The target was the FlgD/Vpr Ig-like domain-containing protein of a Gemmatimonadota bacterium, possibly just one domain of it: MHANAPNPFNAETIISFDLPDAGEARLAVFNLAGQQVAQLIDRPLDAGHHTYRWNARTDDGRPLATGVYLYRLEALGMIRSGKRLLLR

The starting binder was an antibody Fv, with VH and VL each numbered sequentially: VH: QVQLVQSGAEVKKPGSSVKVSCRASGGTFNENAISWVRQAPGQGLEWMGGIIPVFGSIHYAQKFQGRVTITADASTSTAYMELSSLRSEDTAVYYCARTRDLDIDSGFQDWYLFAYWGQGTLVTVSS VL: AIRMTQSPSSVSASVGDRVTITCRASQSISSYLAWYQQKPGKAPKLLIYSASSLQSGVPSRFSGSGSGTDFTLTISSLQPEDFATYYCQQDLNYPVTFGPGTKVDIK

Here is the predicted structure of the unmutated complex.
């Protein structure tokens, strides 16, 4: 996976990652208390570079508060994490 | 500055259990993975399992499944590894290790890039 | 589990020599590879992550290259403090696995 320059949230954000092989992928967002606030991807993905546009809302459509959020990517038998600042 | 301080050396009988502690200081505890890696005398490194406290995610190497329990206590910033049904082959130095910090907006990070290591705990299993 | 191998198992070298250590994975691991240095009685120290990225505080004489199944750690000019055992590690899949190590001795 690539390290990107810092990219603050401004209502929408682009989340990028690379998969060396095709397989099931799950991408979820958590607050710092460990509560899941959104499930962004839960489906098979092809090998290659992937981007996902997220609107900084919970699964039921509520806008998220300003703060730091954690991303969990489960793919190819491994978990990876990201951390992003959301500004409103 | 992140530091990991482990509990002291232990001598155990076959069939018993050992619980090793790893207290973290500096930085955030809850969002960073802590793993346990062992090294038998004169041998290489062997990953046993790890935990990300904030997600409640725990994974074990299949070799240790059923014998190893990894836990974390965020209130004391301490991780634990307990290995049961000890055998002489379990004589090793046991390390806790922590991933690099998650940087804001720096993409995804693997929680098995071990940037910080405890000093190691020698566990000797002898009859 | 992804099996990691290293070559050579040991090497004798002089200060100033260029030292090259190789690591091979049993299947493609893309660039999900790290290198560690370990001195006797000490915990390992992370040198390289993501195959080629230098960990903070690590001297620039260390470099990593490769992707897929074949990877190389290079020490461009060996220093007295570089005599140690070097391990590669894949972090693509559970279980995380290490190579068997390459010992670099002074000669």
């Amino acid at each position: 996976m690539h390290a990107n320059a810092p990219n603050p949230f401004n209502a929408e954000t682009i989340i990028s990652f690379d998969l060396p092989d095709a397989g099931e992928a799950r991408l979820a967002v958590f607050n710092l208390a460990g509560q899941q606030v959104a499930q962004l991807i839960d489906r098979p993905l092809d090998a290659g570079h992937h981007t996902y546009r997220w609107n900084a809302r919970t699964d039921d459509g509520r806008p998220l508060a300003t703060g730091v959020y954690l991303y969990r990517l489960e793919a190819l038998g491994m978990i990876r994490s990201g951390k992003r600042l959301l500004l409103r | 500055q992140v530091q990991l301080v482990q509990s002291g050396a232990e001598v155990k009988k076959p069939g018993s259990s050992v619980k090793v502690s790893c207290r973290a200081s500096g930085g955030t505890f809850n969002e960073n993975a802590i793993s346990w890696v062992r090294q038998a005398p004169g041998q290489g490194l062997e990953w046993m399992g790890g935990i990300i406290p904030v997600f409640g995610s725990i994974h074990y190497a299949q070799k240790f499944q059923g014998r190893v329990t990894i836990t974390a206590d965020a209130s004391t910033s301490t991780a634990y590894m307990e290995l049961s049904s000890l055998r002489s082959e379990d004589t090793a130095v046991y390390y806790c290790a922590r991933t690099r910090d998650l940087d804001i907006d720096s993409g995804f990070q693997d929680w098995y890039l071990f940037a910080y290591w405890g000093q190691g705990t020698l566990v000797t299993v002898s009859s | 589990a992804i099996r990691m191998t290293q070559s050579p198992s040991s090497v004798s070298a002089s200060v100033g020599d260029r030292v090259t250590i190789t690591c091979r994975a049993s299947q493609s691991i893309s660039s999900y590879l790290a290198w560690y240095q370990q001195k006797p009685g000490k915990a390992p120290k992370l040198l390289i992550y993501s195959a080629s990225s230098l960990q903070s505080g690590v001297p620039s004489r260390f470099s990593g290259s490769g992707s897929g199944t074949d990877f190389t750690l290079t020490i461009s000019s060996l220093q007295p403090e570089d005599f140690a055992t070097y391990y590669c590690q894949q972090d693509l899949n559970y279980p995380v696995t290490f190579g068997p190590g390459t010992k670099v001795d002074i000669k």

The site centered on the target strand from Met78 to Leu85, with neighboring strands and the loops around Pro20 and Gly77. CDR-H3 lay along that strand, making backbone hydrogen bonds to Ser81 and Lys83. CDR-H1 and CDR-H2 met the surface around Leu70, while VL approached Pro20, Gly77 and Arg80. Every structure and outcome here was computed, and none was measured. The starting design served as the first baseline.

We began with two changes in VH, glutamate 31 to threonine and aspartate 105 to isoleucine. Glu31, in CDR-H1, had touched target Leu70 and formed a salt bridge with Lys83. Asp105, in CDR-H3, had touched Asn7, paired with Arg84 and bonded to the Lys83 backbone. This mutant was predicted to impair binding. Thr31 rested against Leu32 and Leu70, and Ile105 found no lasting partner. Removing acids from a basic patch probably hurt, though neither change could be blamed individually.

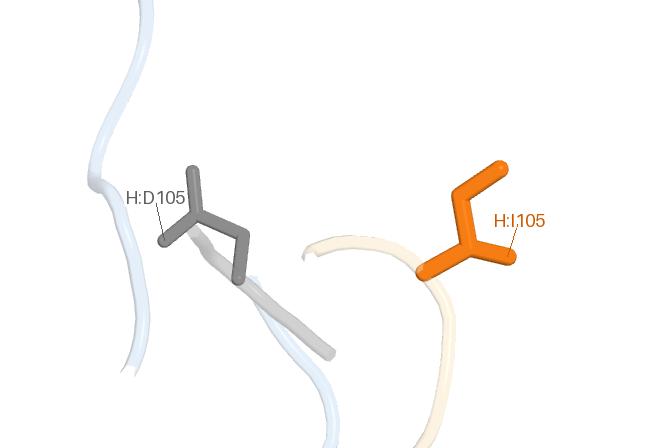
VH aspartate 105 to isoleucine, with the old side chain gray and the new one orange; target residues, blue in the close-ups, are too distant to appear here. These views use one predicted model apiece and draw its polar contacts as dashes; a bond that most other predictions lack is treated as absent in the text.

Next came VH phenylalanine 55 to valine together with VH phenylalanine 108 to leucine. Phe55, in CDR-H2, had lain against target Phe30, Leu70 and Arg72. Phe108, in CDR-H3, had filled a largely hydrophobic pocket including Ile15, Phe17, Leu27, Tyr71 and Leu73. Affinity was expected to fall. Val55 kept only Phe30, and Leu108 no longer reached Met1, Ile15 or Leu27, suggesting that the smaller side chains left space unfilled.

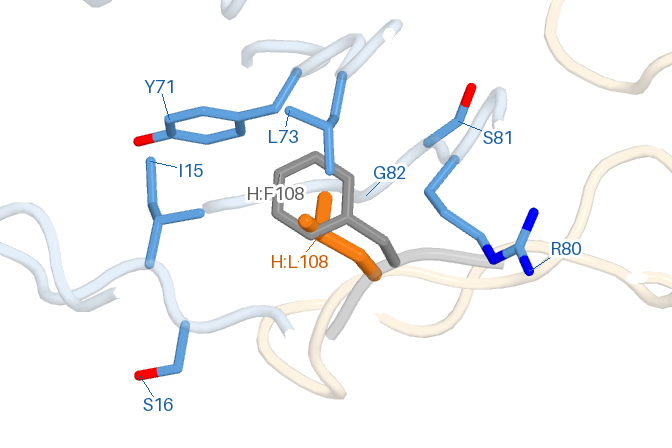
VH phenylalanine 108 to leucine, beside target Ile15, Tyr71, Leu73 and Arg80.

In CDR-L3, we changed VL proline 95 to glutamate. The proline had made no persistent contact with the target. The change was predicted to improve binding, and it entered the baseline. Glu95 made no such contact either, but VH Phe108 gained target Gly82, VH Trp111 gained Arg72, and the VL Leu92 backbone bonded to Arg80, while some Met78 contacts disappeared. Replacing the constrained proline may have let the loops settle differently.

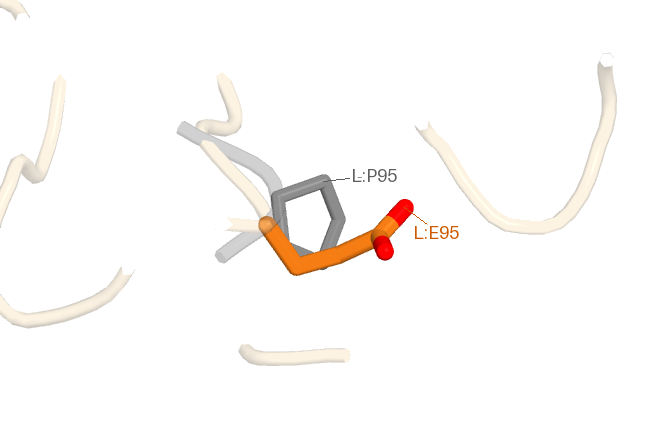
VL proline 95 to glutamate, with no target residue near enough to show.

VH valine 54 to threonine altered a CDR-H2 residue that sat against target Leu70. This was expected to reduce affinity. Threonine kept the contact and has nearly the same shape, so the likely cost was placing a hydroxyl against a hydrophobic surface.

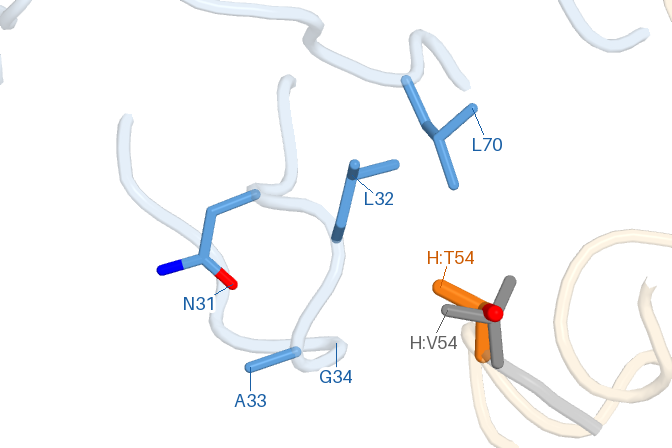
VH valine 54 to threonine, near target Leu32, Ala33 and Leu70.

Then came VL leucine 92 to isoleucine. This CDR-L3 leucine had touched target Pro20 and hydrogen-bonded to Arg80 through its backbone. The prediction was for impaired binding. Ile92 kept Pro20 but lost the bond, and VH Phe108 lost Gly82. Branching closer to the backbone may have disturbed the loop's shape.

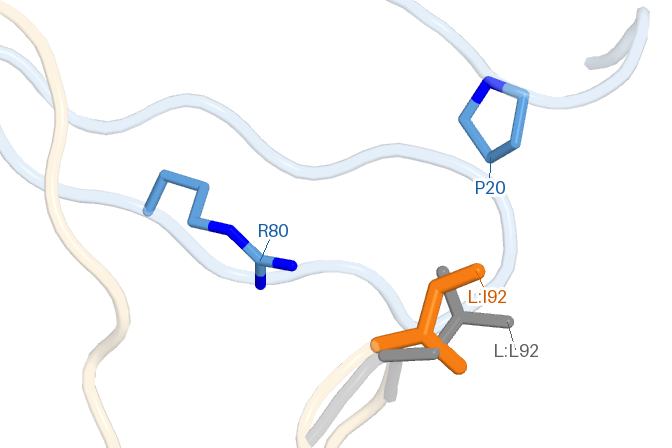
VL leucine 92 to isoleucine, with target Pro20 and Arg80.

Back in CDR-H3, we tried VH leucine 102 to tyrosine, where leucine had nestled against target Ser81 and Lys83. A large reduction in affinity was expected. Tyr102 touched Gly82 and Lys83 instead, VH Phe108 lost Gly82, and VL Leu92 lost its bond to Arg80. The ring was probably too bulky to sit here without shifting its neighbors.

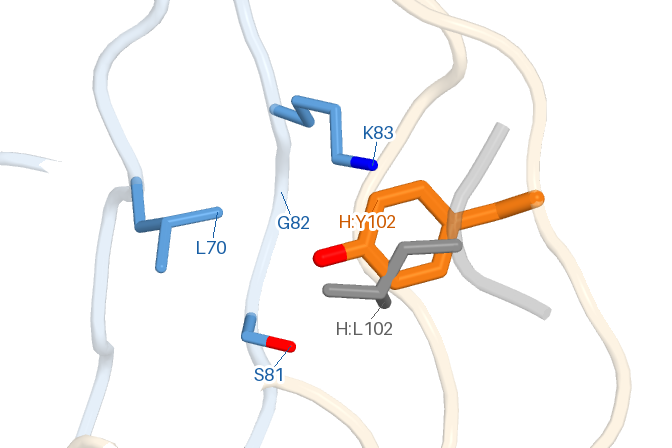
VH leucine 102 to tyrosine, beside target Leu70, Ser81, Gly82 and Lys83.

VH leucine 102 to valine put a smaller residue at that same contact with Ser81 and Lys83. It was predicted to impair binding severely. Valine only grazed the strand, and VH Phe108 again lost Gly82. With both a larger and a smaller residue disfavored, the position appeared to need leucine's particular reach.

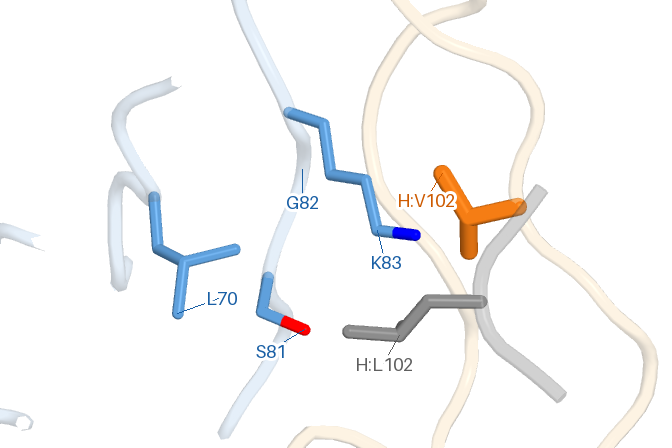
VH leucine 102 to valine, facing target Leu70, Ser81, Gly82 and Lys83.

The next mutant combined VH tryptophan 111 to histidine with VL asparagine 93 to serine. Trp111, in CDR-H3, had contacted target Arg72 and Ile79 through Ser81, with a hydrogen bond to Ser81. Asn93, in CDR-L3, had touched Gly77. The pair was expected to enhance affinity, and both changes joined the baseline. His111 gave up only Arg72, Ser93 touched Leu76, and VH Ile52 and Tyr112 reached Ile79 and Met78, respectively. Smaller side chains may have allowed closer seating, but their separate contributions remained unknown.

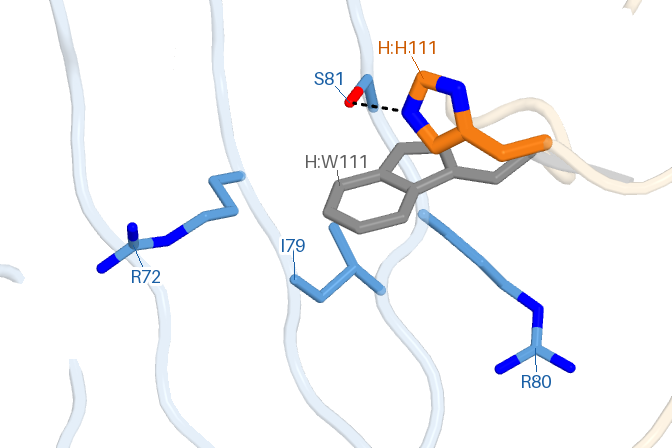
VH tryptophan 111 to histidine, among target Arg72, Ile79, Arg80 and Ser81.

VH glutamine 109 to arginine changed a CDR-H3 residue whose backbone bonded to that of target Ser81. Predicted binding was essentially unchanged, so the baseline stood. Arg109 preserved the bond, which suggested that the main chain did the work here.

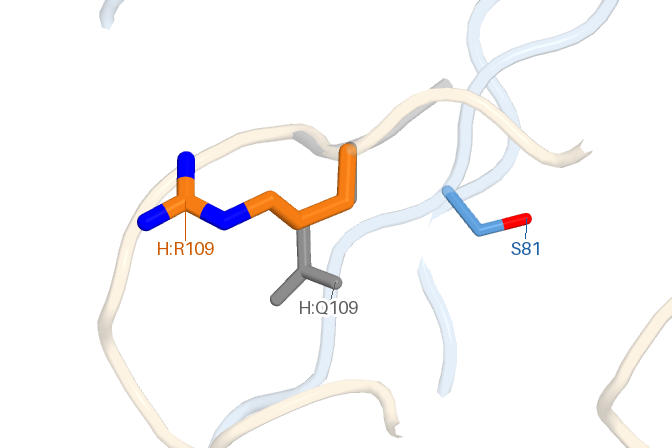
VH glutamine 109 to arginine, next to target Ser81.

With VL serine 93 to leucine, we replaced the residue touching target Leu76. Expected affinity stayed about level, and serine was retained. Leu93 touched Gly77 instead. VH Tyr112 gained Ile79 and VL Leu92 gained Met78, while other contacts went, including the salt bridge from VH Asp110 to Arg80. The gains and losses may have canceled.

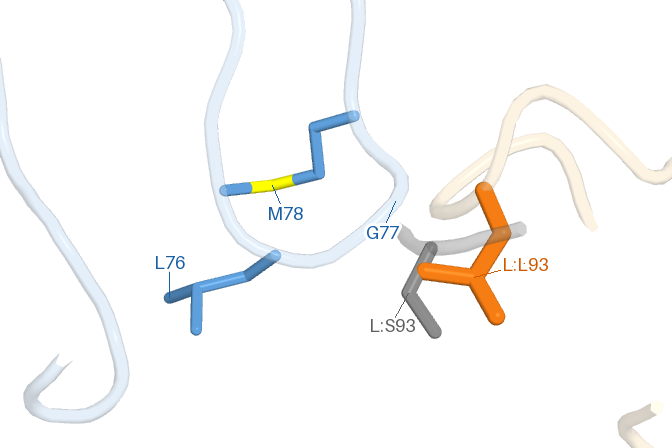
VL serine 93 to leucine, by target Leu76, Gly77 and Met78.

We then paired VH phenylalanine 55 to leucine with VL tyrosine 94 to phenylalanine. Phe55 had covered target Phe30, Leu70 and Arg72, while Tyr94, in CDR-L3, had touched Gly77 and bonded to the Leu76 backbone. Together they were predicted to impair binding. Leu55 lost Leu70, as did neighboring VH Val54. Phe94 moved its backbone bond to Gly77 and picked up Ile79. Poorer coverage of Leu70 was a plausible cause, although the VL change could have contributed.

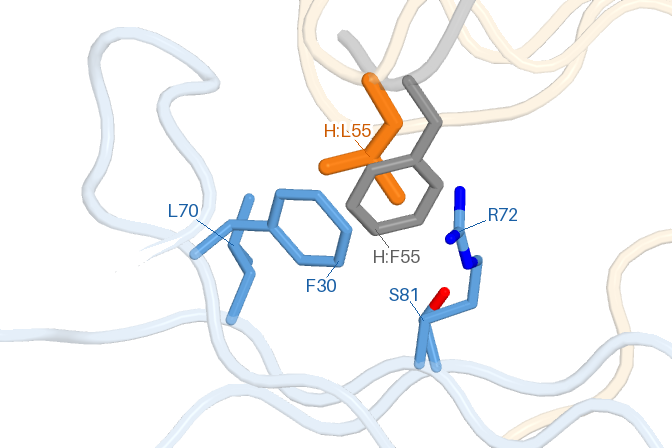
VH phenylalanine 55 to leucine, with target Phe30, Leu70, Arg72 and Ser81.

Two CDR-H3 changes followed, VH isoleucine 104 to serine and VH phenylalanine 108 to isoleucine. Ile104 had leaned on target Arg84, and Phe108 had occupied its pocket. This mutant was expected to reduce affinity. Ser104 bonded to the Ala5 backbone, Ile108 merely brushed Ser81 and Gly82, and VH Asp105 lost its bonds to Lys83 and Leu85. Vacating the pocket probably loosened the loop, though that effect was not isolated.

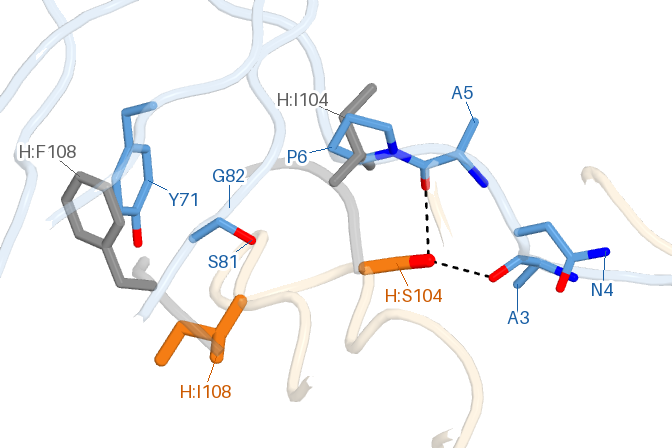
VH phenylalanine 108 to isoleucine and isoleucine 104 to serine, with target Ala3 through Pro6, Tyr71, Ser81 and Gly82.

VL tyrosine 94 to lysine came next, replacing the residue that touched target Gly77 and bonded to the Leu76 backbone. Binding was predicted to improve, making this the new baseline. Lys94 kept the backbone bond but lost Gly77, and VH His59 lost Ile79. No new contact accounted for the gain, although the aromatic ring appeared dispensable.

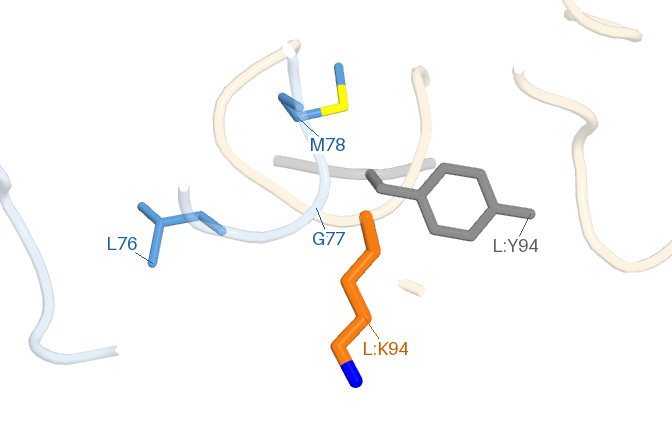
VL tyrosine 94 to lysine, alongside target Leu76, Gly77 and Met78.

Further along CDR-L3, VL valine 96 to isoleucine enlarged a residue that scarcely reached target Met78. Lower affinity was expected. Ile96 did little more with Met78, while VL Leu92 and Ser93 lost Leu76 and VH Phe55 lost Leu70. The extra carbon may have nudged the surrounding loops out of place.

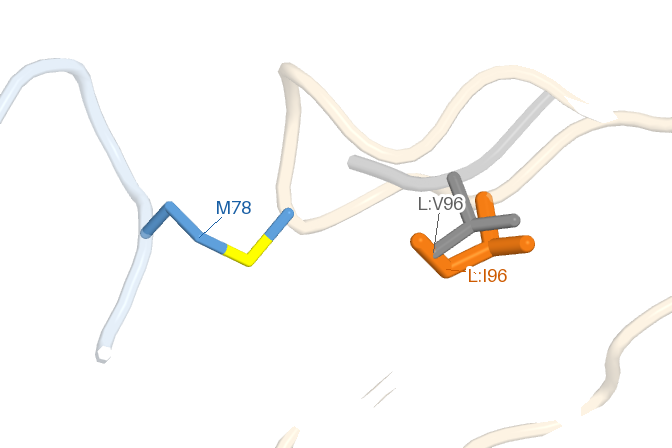
VL valine 96 to isoleucine, near target Met78.

Another mutant carried VH phenylalanine 55 to serine and VH glutamine 109 to isoleucine. Phe55 had spanned target Phe30, Leu70 and Arg72, and Gln109 had bonded to the Ser81 backbone. The pair was predicted to impair binding greatly. Ser55 offered only a hydrogen bond to Arg72. Ile109 kept its backbone bond, but VH Asp110 and VL Asp91 lost their polar links to Arg80. Losing the ring seemed the likelier cause, without ruling out a cost from isoleucine.

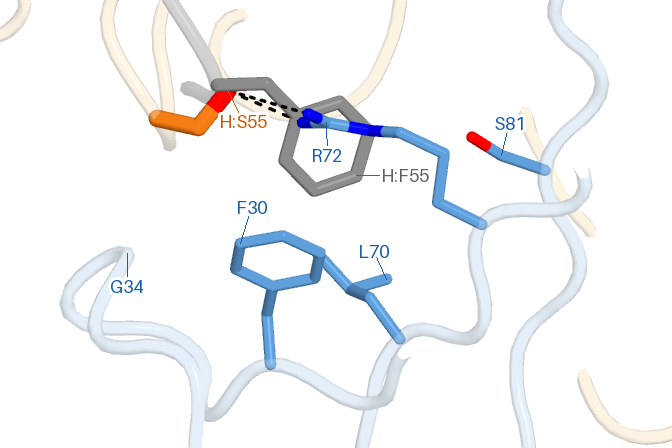
VH phenylalanine 55 to serine, opposite target Phe30, Leu70 and Arg72.

VH phenylalanine 55 to methionine changed that contact with Phe30, Leu70 and Arg72 on its own. Expected affinity dropped sharply. Methionine touched the same residues, although VH Ile52, VH Tyr112 and VL Ser30 lost contacts elsewhere. Hydrophobicity alone was apparently insufficient. A flat, rigid ring may have fitted better between the target's phenylalanine and arginine, consistent with every replacement tried here.

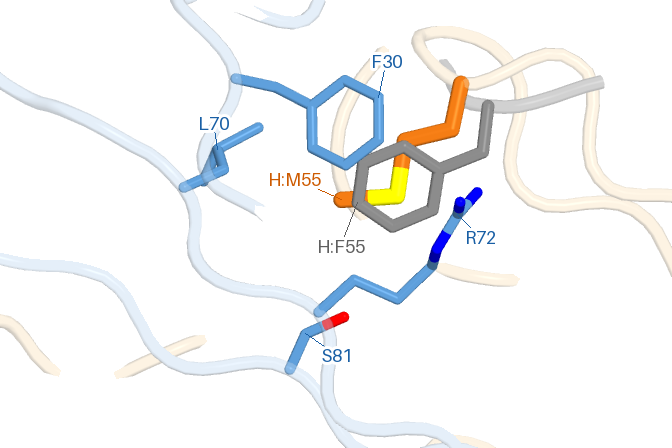
VH phenylalanine 55 to methionine, against target Phe30, Leu70 and Arg72.

VL valine 96 to asparagine made the residue at the fringe of target Met78 polar. This was predicted to impair binding. Asn96 had no stable target contact. VL Lys94 gained a salt bridge to Glu74, but VL Leu92 lost Pro20 and Leu76, and VH Tyr112 traded Met78 for Ile79. As with isoleucine, the neighbors shifted, suggesting that valine helped support the loop.

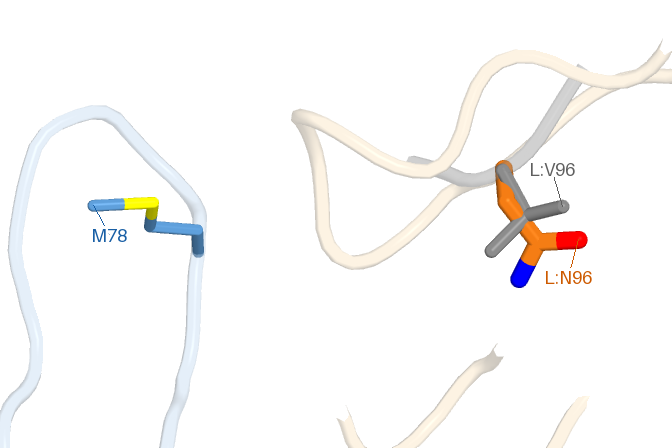
VL valine 96 to asparagine, shown with target Met78.

We also combined VH isoleucine 104 to tyrosine with VL serine 93 to tyrosine. The old residues had touched target Arg84 and Leu76, respectively. Little change in affinity was expected, and neither was kept. Tyr104 lay against Val68 and Lys83, while Tyr93 retained Leu76 and bonded to Asp21. Those gains may have been offset by lost hydrogen bonds from VH Asp105 to Leu85 and VL Leu92 to Arg80.

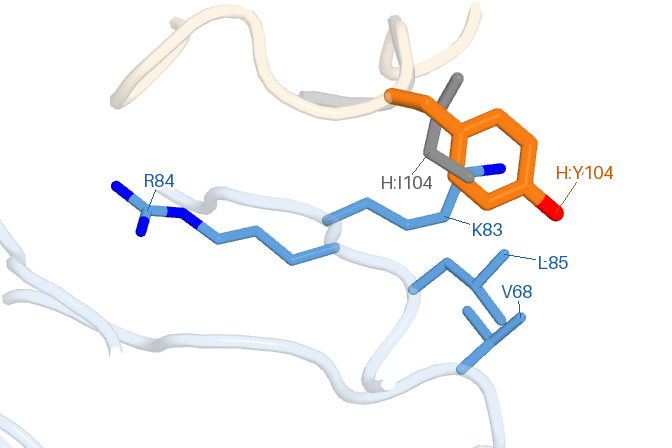
VH isoleucine 104 to tyrosine, with target Val68, Lys83, Arg84 and Leu85.

The best design was therefore the baseline carrying VH tryptophan 111 to histidine, and VL asparagine 93 to serine, tyrosine 94 to lysine and proline 95 to glutamate. It was predicted to bind far better than the start, with a confidently modelled interface.

Its sequence was: VH: QVQLVQSGAEVKKPGSSVKVSCRASGGTFNENAISWVRQAPGQGLEWMGGIIPVFGSIHYAQKFQGRVTITADASTSTAYMELSSLRSEDTAVYYCARTRDLDIDSGFQDHYLFAYWGQGTLVTVSS VL: AIRMTQSPSSVSASVGDRVTITCRASQSISSYLAWYQQKPGKAPKLLIYSASSLQSGVPSRFSGSGSGTDFTLTISSLQPEDFATYYCQQDLSKEVTFGPGTKVDIK

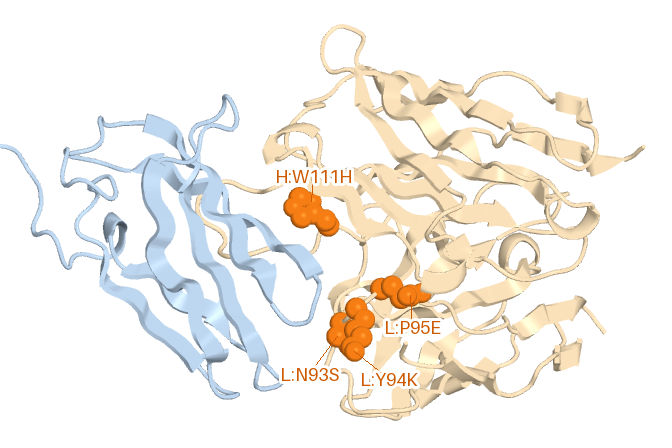
The final complex, with the target pale blue, the binder pale orange and side chains that differ from the start as orange spheres.

For this target, the predictions favored phenylalanine at VH 55, against Phe30, Leu70 and Arg72, with leucine at VH 102 and nonpolar valine at VH 54. Paired changes also supported a phenylalanine at VH 108 to fill the pocket, and acids at VH 31 and 105 near Lys83 and Arg84. The preferred design held the target strand through the backbones of VH 105 and 109, with VH His111 bonded to Ser81 and VH Asp110 paired with Arg80.

In CDR-L3, the predictions favored Leu92, Lys94, Glu95 and Val96, while VL 93 and VH 109 tolerated some variety. They argued against removing either aromatic anchor, resizing VH Leu102, adding polarity beside target Leu70, or treating VL Val96 as free to change because it made so little contact.